Scientist: The target is inosine/xanthosine triphosphatase from the Patescibacteria group: MEKLIIALGTTYKQKIDFLKEVLNEIGVKAKIIPVKVESGVSSQPLISKETKQGSINRAKKALENIEDADCGIGIEIGYQKNNEGKYEMLCWTTIIDKKDIQISAKSHQFLLPVFHQDILKENKYLGDYVREYLKTSNDKIIQEIGIIIRDRKPFITNALHNALIRYLKKEEF

The starting nanobody, numbered sequentially, is: EVQLVESGGGVVQPGGSLRLSCVASRINIKDISMAWYRQTPGNQRDWLATIMKGGSAYYADSVKGRFTVSRDNAKNTVYLQMNSLRPEDTALYYCRDRLYSYWGQGTLVTVSS

The predicted pose of the binder on its target:
């Protein structure tokens, strides 16, 4: 069985590990080649379309840099306003290959607590405040909220899973 | 700003050959992958071939073995050599930069039986 060669448009260890985990869960053997690339969008996108474009840019740039890769993958975390004007966290993942296949899939959305809403409304970088939030309470549910937002694992793995299934079995869709 | 200009289209008999050119300006193709597409009226653009910046080429099944994509980085130009042309190859042919997604305006190929 031929091993899939993936150019991943980030060198961030947590994102590499999440991709490995998803590939293992779906039973796919792959070689992951991390590539440092820029998203070409805000470091903290506040609309879904910009977040998606960041994932597309990362996937394209990764694939351009790794001649032997079968596909490029881009992961982008961002935010969007819901119908009530409140920010939600989500993730976009894009997979692109050399034969003009481009698959973009998003994760579920997560309504941000007031603490994080205020940070985004002030145009501050949310990542600078994730530890501070965890210090506000010893409550187990508040700790769970803080960990979800800090690590972003459910969003990244959900978007990766959605994109990989569609890419690997594109004939079913 | 960025401009891709296709040329080399024309009328040819079935079984004949044409060579299309795509000249880029204000973008350096040596650093990017380029692709060729074609479009018939009322249909979406069909992907035909990709040429990577390192020179590796990939083809749609419908043209594999008949079409060859190549590049000349010194002339900032991508080529599509089309052999064994068939009436169903009649279309408007476009080149595209795959990184920034600029399109040319197209060049018409007519294969008349």
């Amino acid at each position: 069985m031929e091993k899939l060669i993936i150019a991943l448009g980030t060198t961030y260890k947590q994102k590499i590990d999440f991709l490995k985990e998803v590939l293992n869960e779906i039973g796919v053997k792959a070689k992951i080649i991390p590539v440092k690339v820029e998203s070409g969008v805000s470091s903290q996108p506040l609309i879904s379309k910009e977040t998606k474009q960041g994932s597309i840019n990362r996937a394209k740039k990764a694939l351009e840099n790794i001649e032997d890769a079968d596909c490029g993958i881009g992961i982008e975390i961002g935010y969007q306003k819901n119908n009530e004007g409140k920010y939600e966290m989500l993730c976009w993942t894009t997979i692109i290959d050399k034969k003009d296949i481009q698959i973009s899939a998003k994760s579920h959305q997560f309504l941000l607590p007031v603490f994080h809403q205020d940070i985004l409304k002030e145009n501050k970088y949310l990542g600078d405040y994730v530890r501070e939030y965890l210090k506000t309470s010893n409550d187990k549910i508040i700790q769970e909220i803080g960990i979800i937002i800090r690590d972003r694992k459910p969003f990244i793995t959900n978007a990766l899973h959605n994109a990989l299934i569609r890419y690997l079995k594109k004939e079913e869709f | 700003e960025v401009q891709l200009v296709e040329s080399g289209g024309g009328v040819v008999q079935p079984g004949g050959s044409l060579r299309l050119s795509c000249v880029a300006s204000r973008i350096n193709i040596k650093d990017i992958s380029m692709a060729w597409y074609r479009q018939t009226p009322g249909n979406q653009r069909d992907w035909l071939a990709t040429i990577m910046k390192g020179g590796s080429a990939y083809y749609a099944d419908s043209v594999k073995g008949r079409f060859t994509v190549s590049r000349d980085n010194a002339k900032n130009t991508v080529y599509l050599q089309m052999n064994s042309l068939r009436p169903e190859d009649t279309a408007l042919y476009y080149c595209r930069d795959r990184l920034y997604s600029y399109w040319g305006q197209g060049t018409l190929v007519t294969v008349s039986s």

Colleague: Every structure and effect on binding here is computed rather than measured.

Scientist: Take G to H at position 55 in CDR2, with R to Y at 98 in CDR3. G55 grazes target E67, and R98 hydrogen-bonds to target D97's backbone. Would I regret ordering that?

Colleague: Probably; predicted binding gets far worse. No reliable pose emerges, and neither swap can be blamed alone.

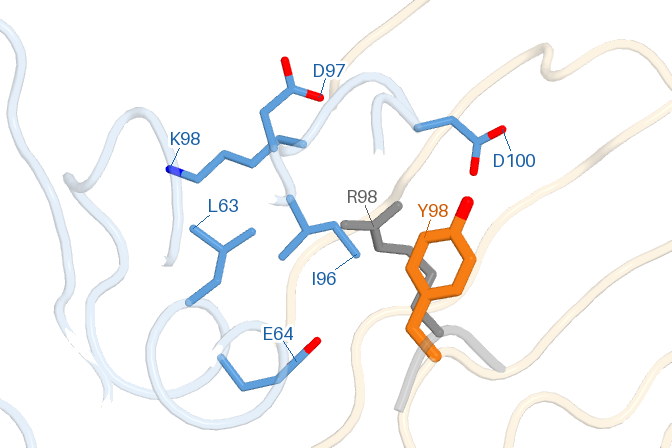
R to Y at 98 overlaid on the earlier pose, with the old side chain gray, the new orange, and target residues, including D97, blue. These views use one predicted model apiece and draw its polar contacts as dashes; the text follows the consensus of the predictions, so the two can differ.

Scientist: S33 in CDR1 hydrogen-bonds to target E64, and S56 in CDR2 to target E67. How would S to H at 33 with S to V at 56 change engagement?

Colleague: It greatly weakens predicted engagement, leaving the placement uncertain. Losing either small hydroxyl group could be responsible.

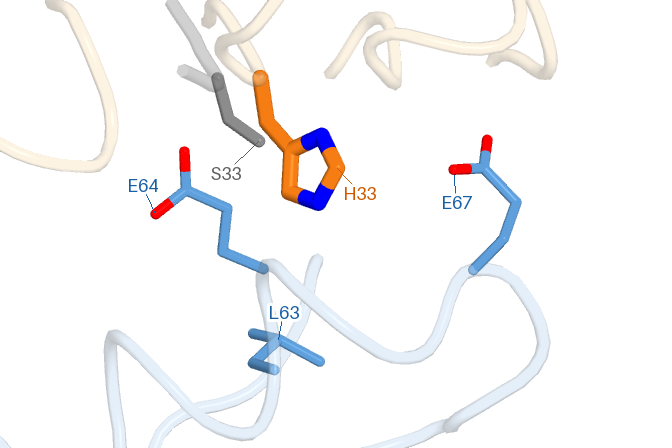
S to H at 33, with target L63, E64 and E67.

Scientist: S101 in CDR3 hydrogen-bonds to target K60. Gain, loss or no change from S to N at 101?

Colleague: Essentially no predicted change, so serine stays. Asparagine only brushes K60, suggesting that hydrogen bond contributes little.

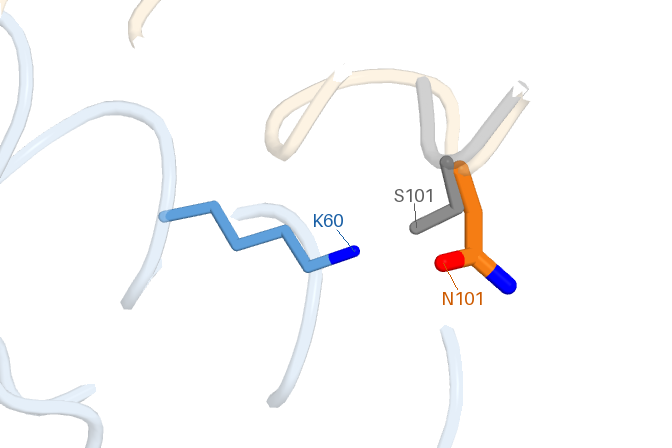
S to N at 101, with target K60.

Scientist: Is S to D at 56, replacing target E67's hydrogen-bond partner, worse than the working design?

Colleague: Yes, predicted binding is far worse, with no dependable pose. Aspartate probably repels the glutamate.

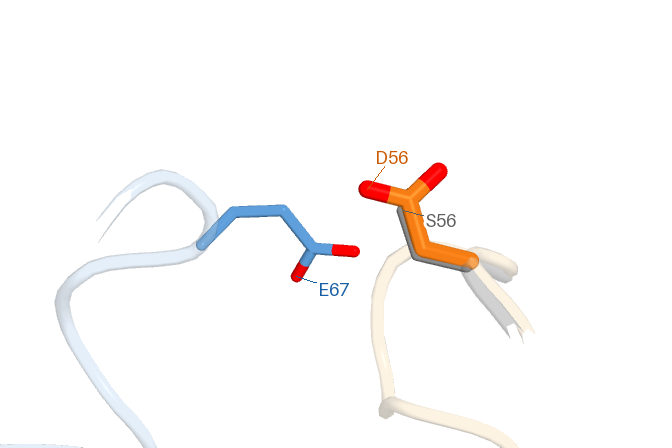
S to D at 56 overlaid on the earlier pose, with target E67.

Scientist: G54 in CDR2 skims target E67. Would I regret ordering G to F at 54?

Colleague: No, predicted binding improves, making this the working design. F54 rests against target N65 and E67, while binder K53 gains a hydrogen bond to N65 and S56 loses one to E67. The ring likely covers surface that glycine cannot reach.

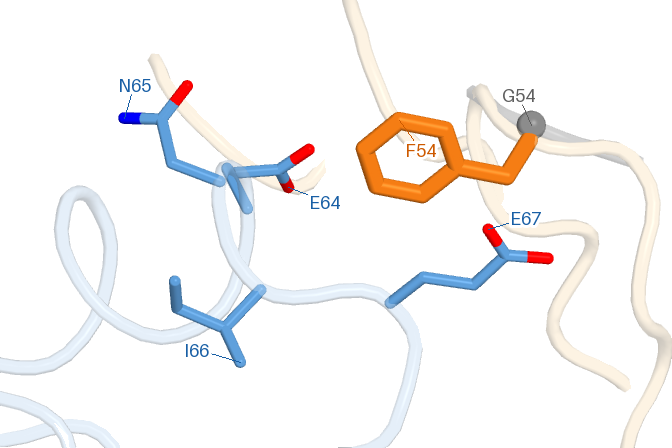
G to F at 54, with target N65 and E67.

Scientist: How would S to D at 101 change engagement, given serine's hydrogen bond to target K60?

Colleague: It strengthens modelled engagement and is kept. D101 forms a salt bridge with K60, and binder Y58 adds packing against target K99. Since similarly sized asparagine brings no gain, charge probably explains it.

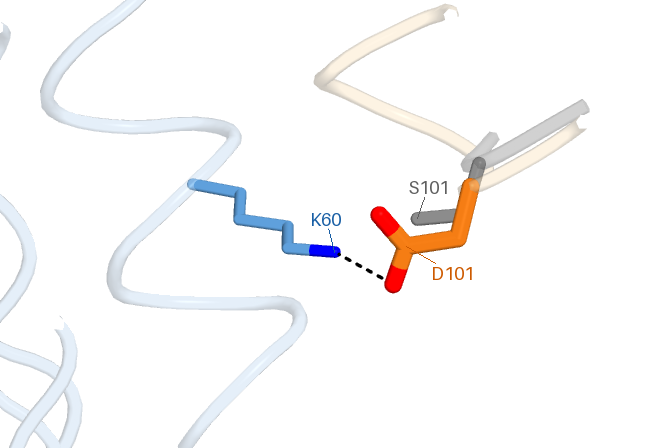
S to D at 101, with target K60.

Scientist: In CDR2, F54 contacts target N65 and E67, and Y58 lies against target K98 and K99. Gain, loss or no change from F to L at 54 with Y to S at 58?

Colleague: A large predicted loss. The pose shifts, L54 contacts E67 but not N65, and S58 hardly reaches target K98. Either missing ring could matter.

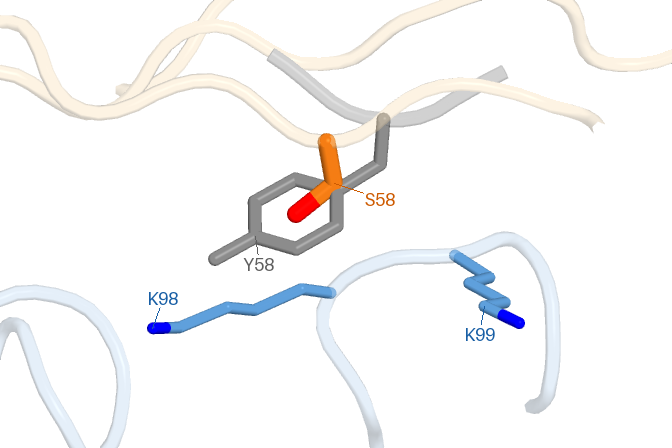
Y to S at 58, with target K98 and K99.

Scientist: Is Y to E at 58, replacing the ring against those lysines, worse than the working design?

Colleague: Yes, far worse in the prediction, with no settled pose. Opposite charge apparently cannot replace a ring lying along the lysines' hydrocarbon stems.

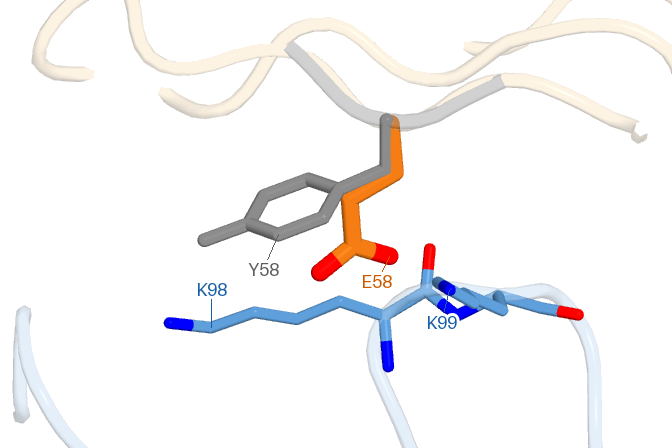
Y to E at 58 overlaid on the earlier pose, with target K98 and K99.

Scientist: A57 in CDR2 has no lasting contact, while L99 in CDR3 touches target K60 and K61. Would I regret A to T at 57 with L to M at 99?

Colleague: No, computed binding improves, and both swaps carry forward. M99 keeps those contacts, reaches target E64 and makes a backbone hydrogen bond to K60. Binder R98 gains a bond to target K99's backbone, though R96 loses its salt bridge to target D100. T57 makes no lasting contact, but the swaps' contributions aren't separated.

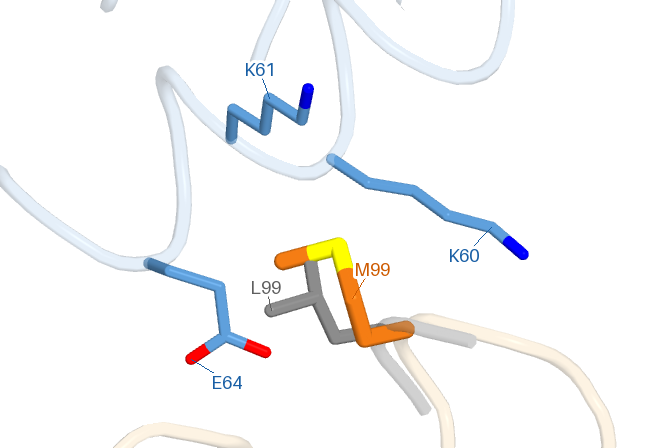
L to M at 99, with target K60, K61 and E64.

Scientist: D31 in CDR1 grazes target E64. Binder R98 now hydrogen-bonds to target K60, D97 and K99, and lies against target K98. How would D to V at 31 with R to G at 98 change engagement?

Colleague: It sharply weakens predicted engagement. V31 has no stable contact, and G98 merely brushes target K60 and E64. Losing arginine's network is a plausible cause, though valine may contribute.

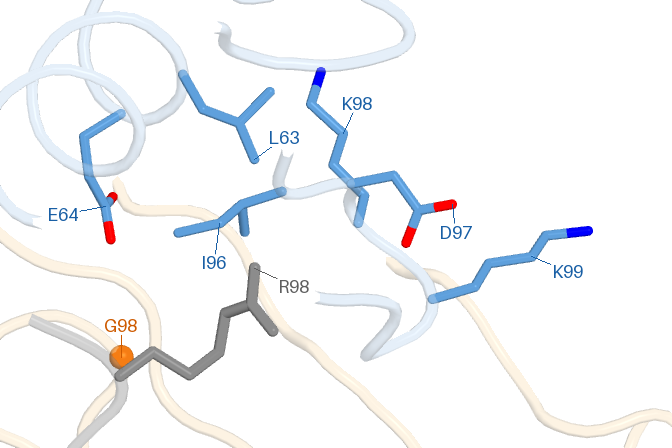
R to G at 98, with target D97, K98 and K99.

Scientist: Gain, loss or no change from R to M at 98 with M to L at 99, replacing that arginine and the methionine against target K60, K61 and E64?

Colleague: A large computed loss. M98 makes only glancing contacts, and L99 keeps K60 and K61 but misses E64. Methionine's side chain cannot donate hydrogen bonds, which may be part of it.

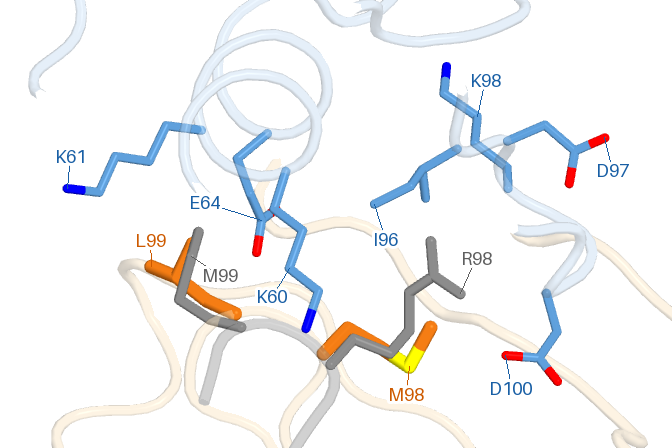
R to M at 98 and M to L at 99, with target K60, E64 and D97.

Scientist: S33 bonds to target E64 through both backbone and side chain. Is S to Y at 33 worse than the working design?

Colleague: Yes, expected binding is far worse. Y33 presses against E64 without those hydrogen bonds, probably being too bulky to preserve their geometry.

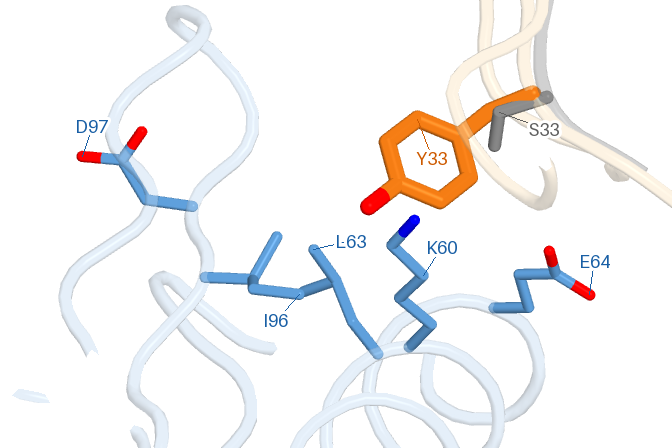
S to Y at 33, with target K60, L63 and E64.

Scientist: T50 in CDR2 touches target K98 and hydrogen-bonds to its backbone. Would I regret T to Q at 50?

Colleague: Probably; predicted binding falls steeply. The nanobody takes a different pose, with Q50 against target Y129. Glutamine may be too long for the original fit.

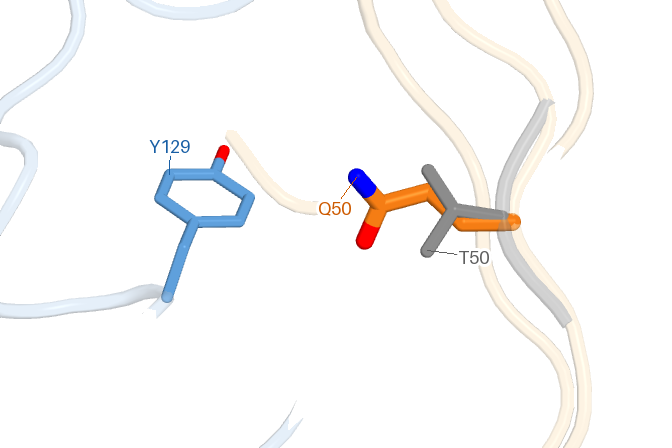
T to Q at 50, with target Y129 and the old binder overlaid on the new pose.

Scientist: I32 in CDR1 skims target E64. How would I to S at 32 change engagement, together with R to F at 98, replacing the partner of target D97 and K99?

Colleague: It greatly weakens modelled engagement. S32 still skims E64, while F98 lies against target K60, E64 and I96, without the bonds to D97 and K99. Packing may be a poor substitute, though either swap could hurt.

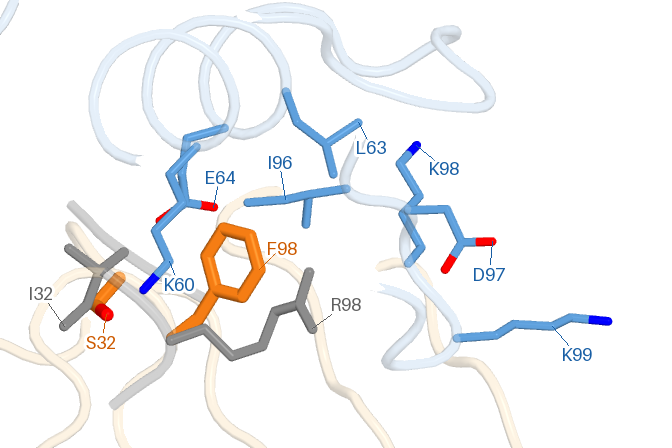
R to F at 98 and I to S at 32, with target K60, E64 and I96.

Scientist: Gain, loss or no change from I to K at 32, given isoleucine's faint contact with target E64?

Colleague: A large predicted loss. K32 forms no salt bridge, and binder R98 loses its bonds to target K60 and K99. The contacts at 32 don't explain this; isoleucine may support the loop's shape.

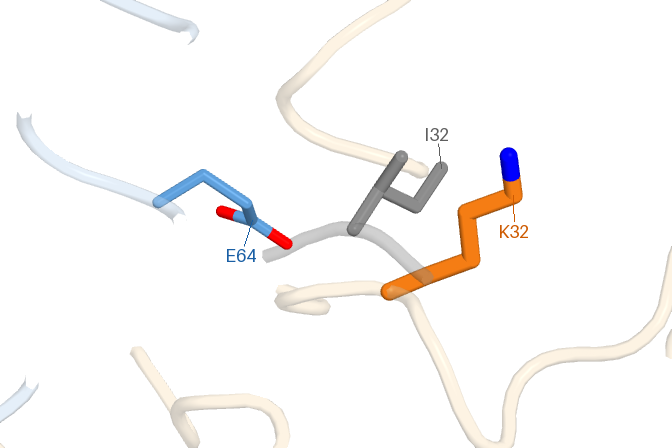
I to K at 32, with target E64.

Scientist: Which design comes out best?

Colleague: The one carrying F54, T57, M99 and D101, predicted to bind far better than the start: EVQLVESGGGVVQPGGSLRLSCVASRINIKDISMAWYRQTPGNQRDWLATIMKFGSTYYADSVKGRFTVSRDNAKNTVYLQMNSLRPEDTALYYCRDRMYDYWGQGTLVTVSS

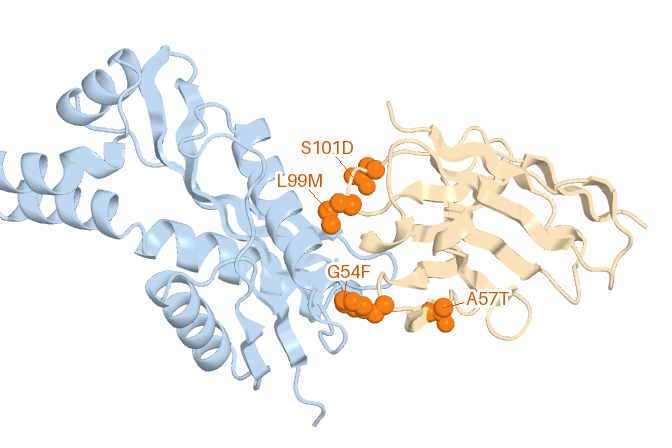
The final complex, with the target pale blue, the binder pale orange and changed side chains as orange spheres.

Scientist: What does this target want from a binder?

Colleague: Along the target's K60 to E67 stretch, the predictions favor a small hydrogen-bonding serine at binder position 33, phenylalanine's packing at 54 and a negative charge at 101. They also favor flexible methionine at 99, together with threonine at 57.

Against the target's D97 to D100 loop, they favor keeping the binder's compact T50, aromatic Y58 and hydrogen-bonding R98, although that arginine is never swapped alone. Binder Y37, W47 and M52 also contact this loop but are untested.

They disfavor bulk at 33, a longer side chain at 50, acids at 56 or 58, and lysine at 32. A nearby opposite charge on the target is not enough to justify a swap.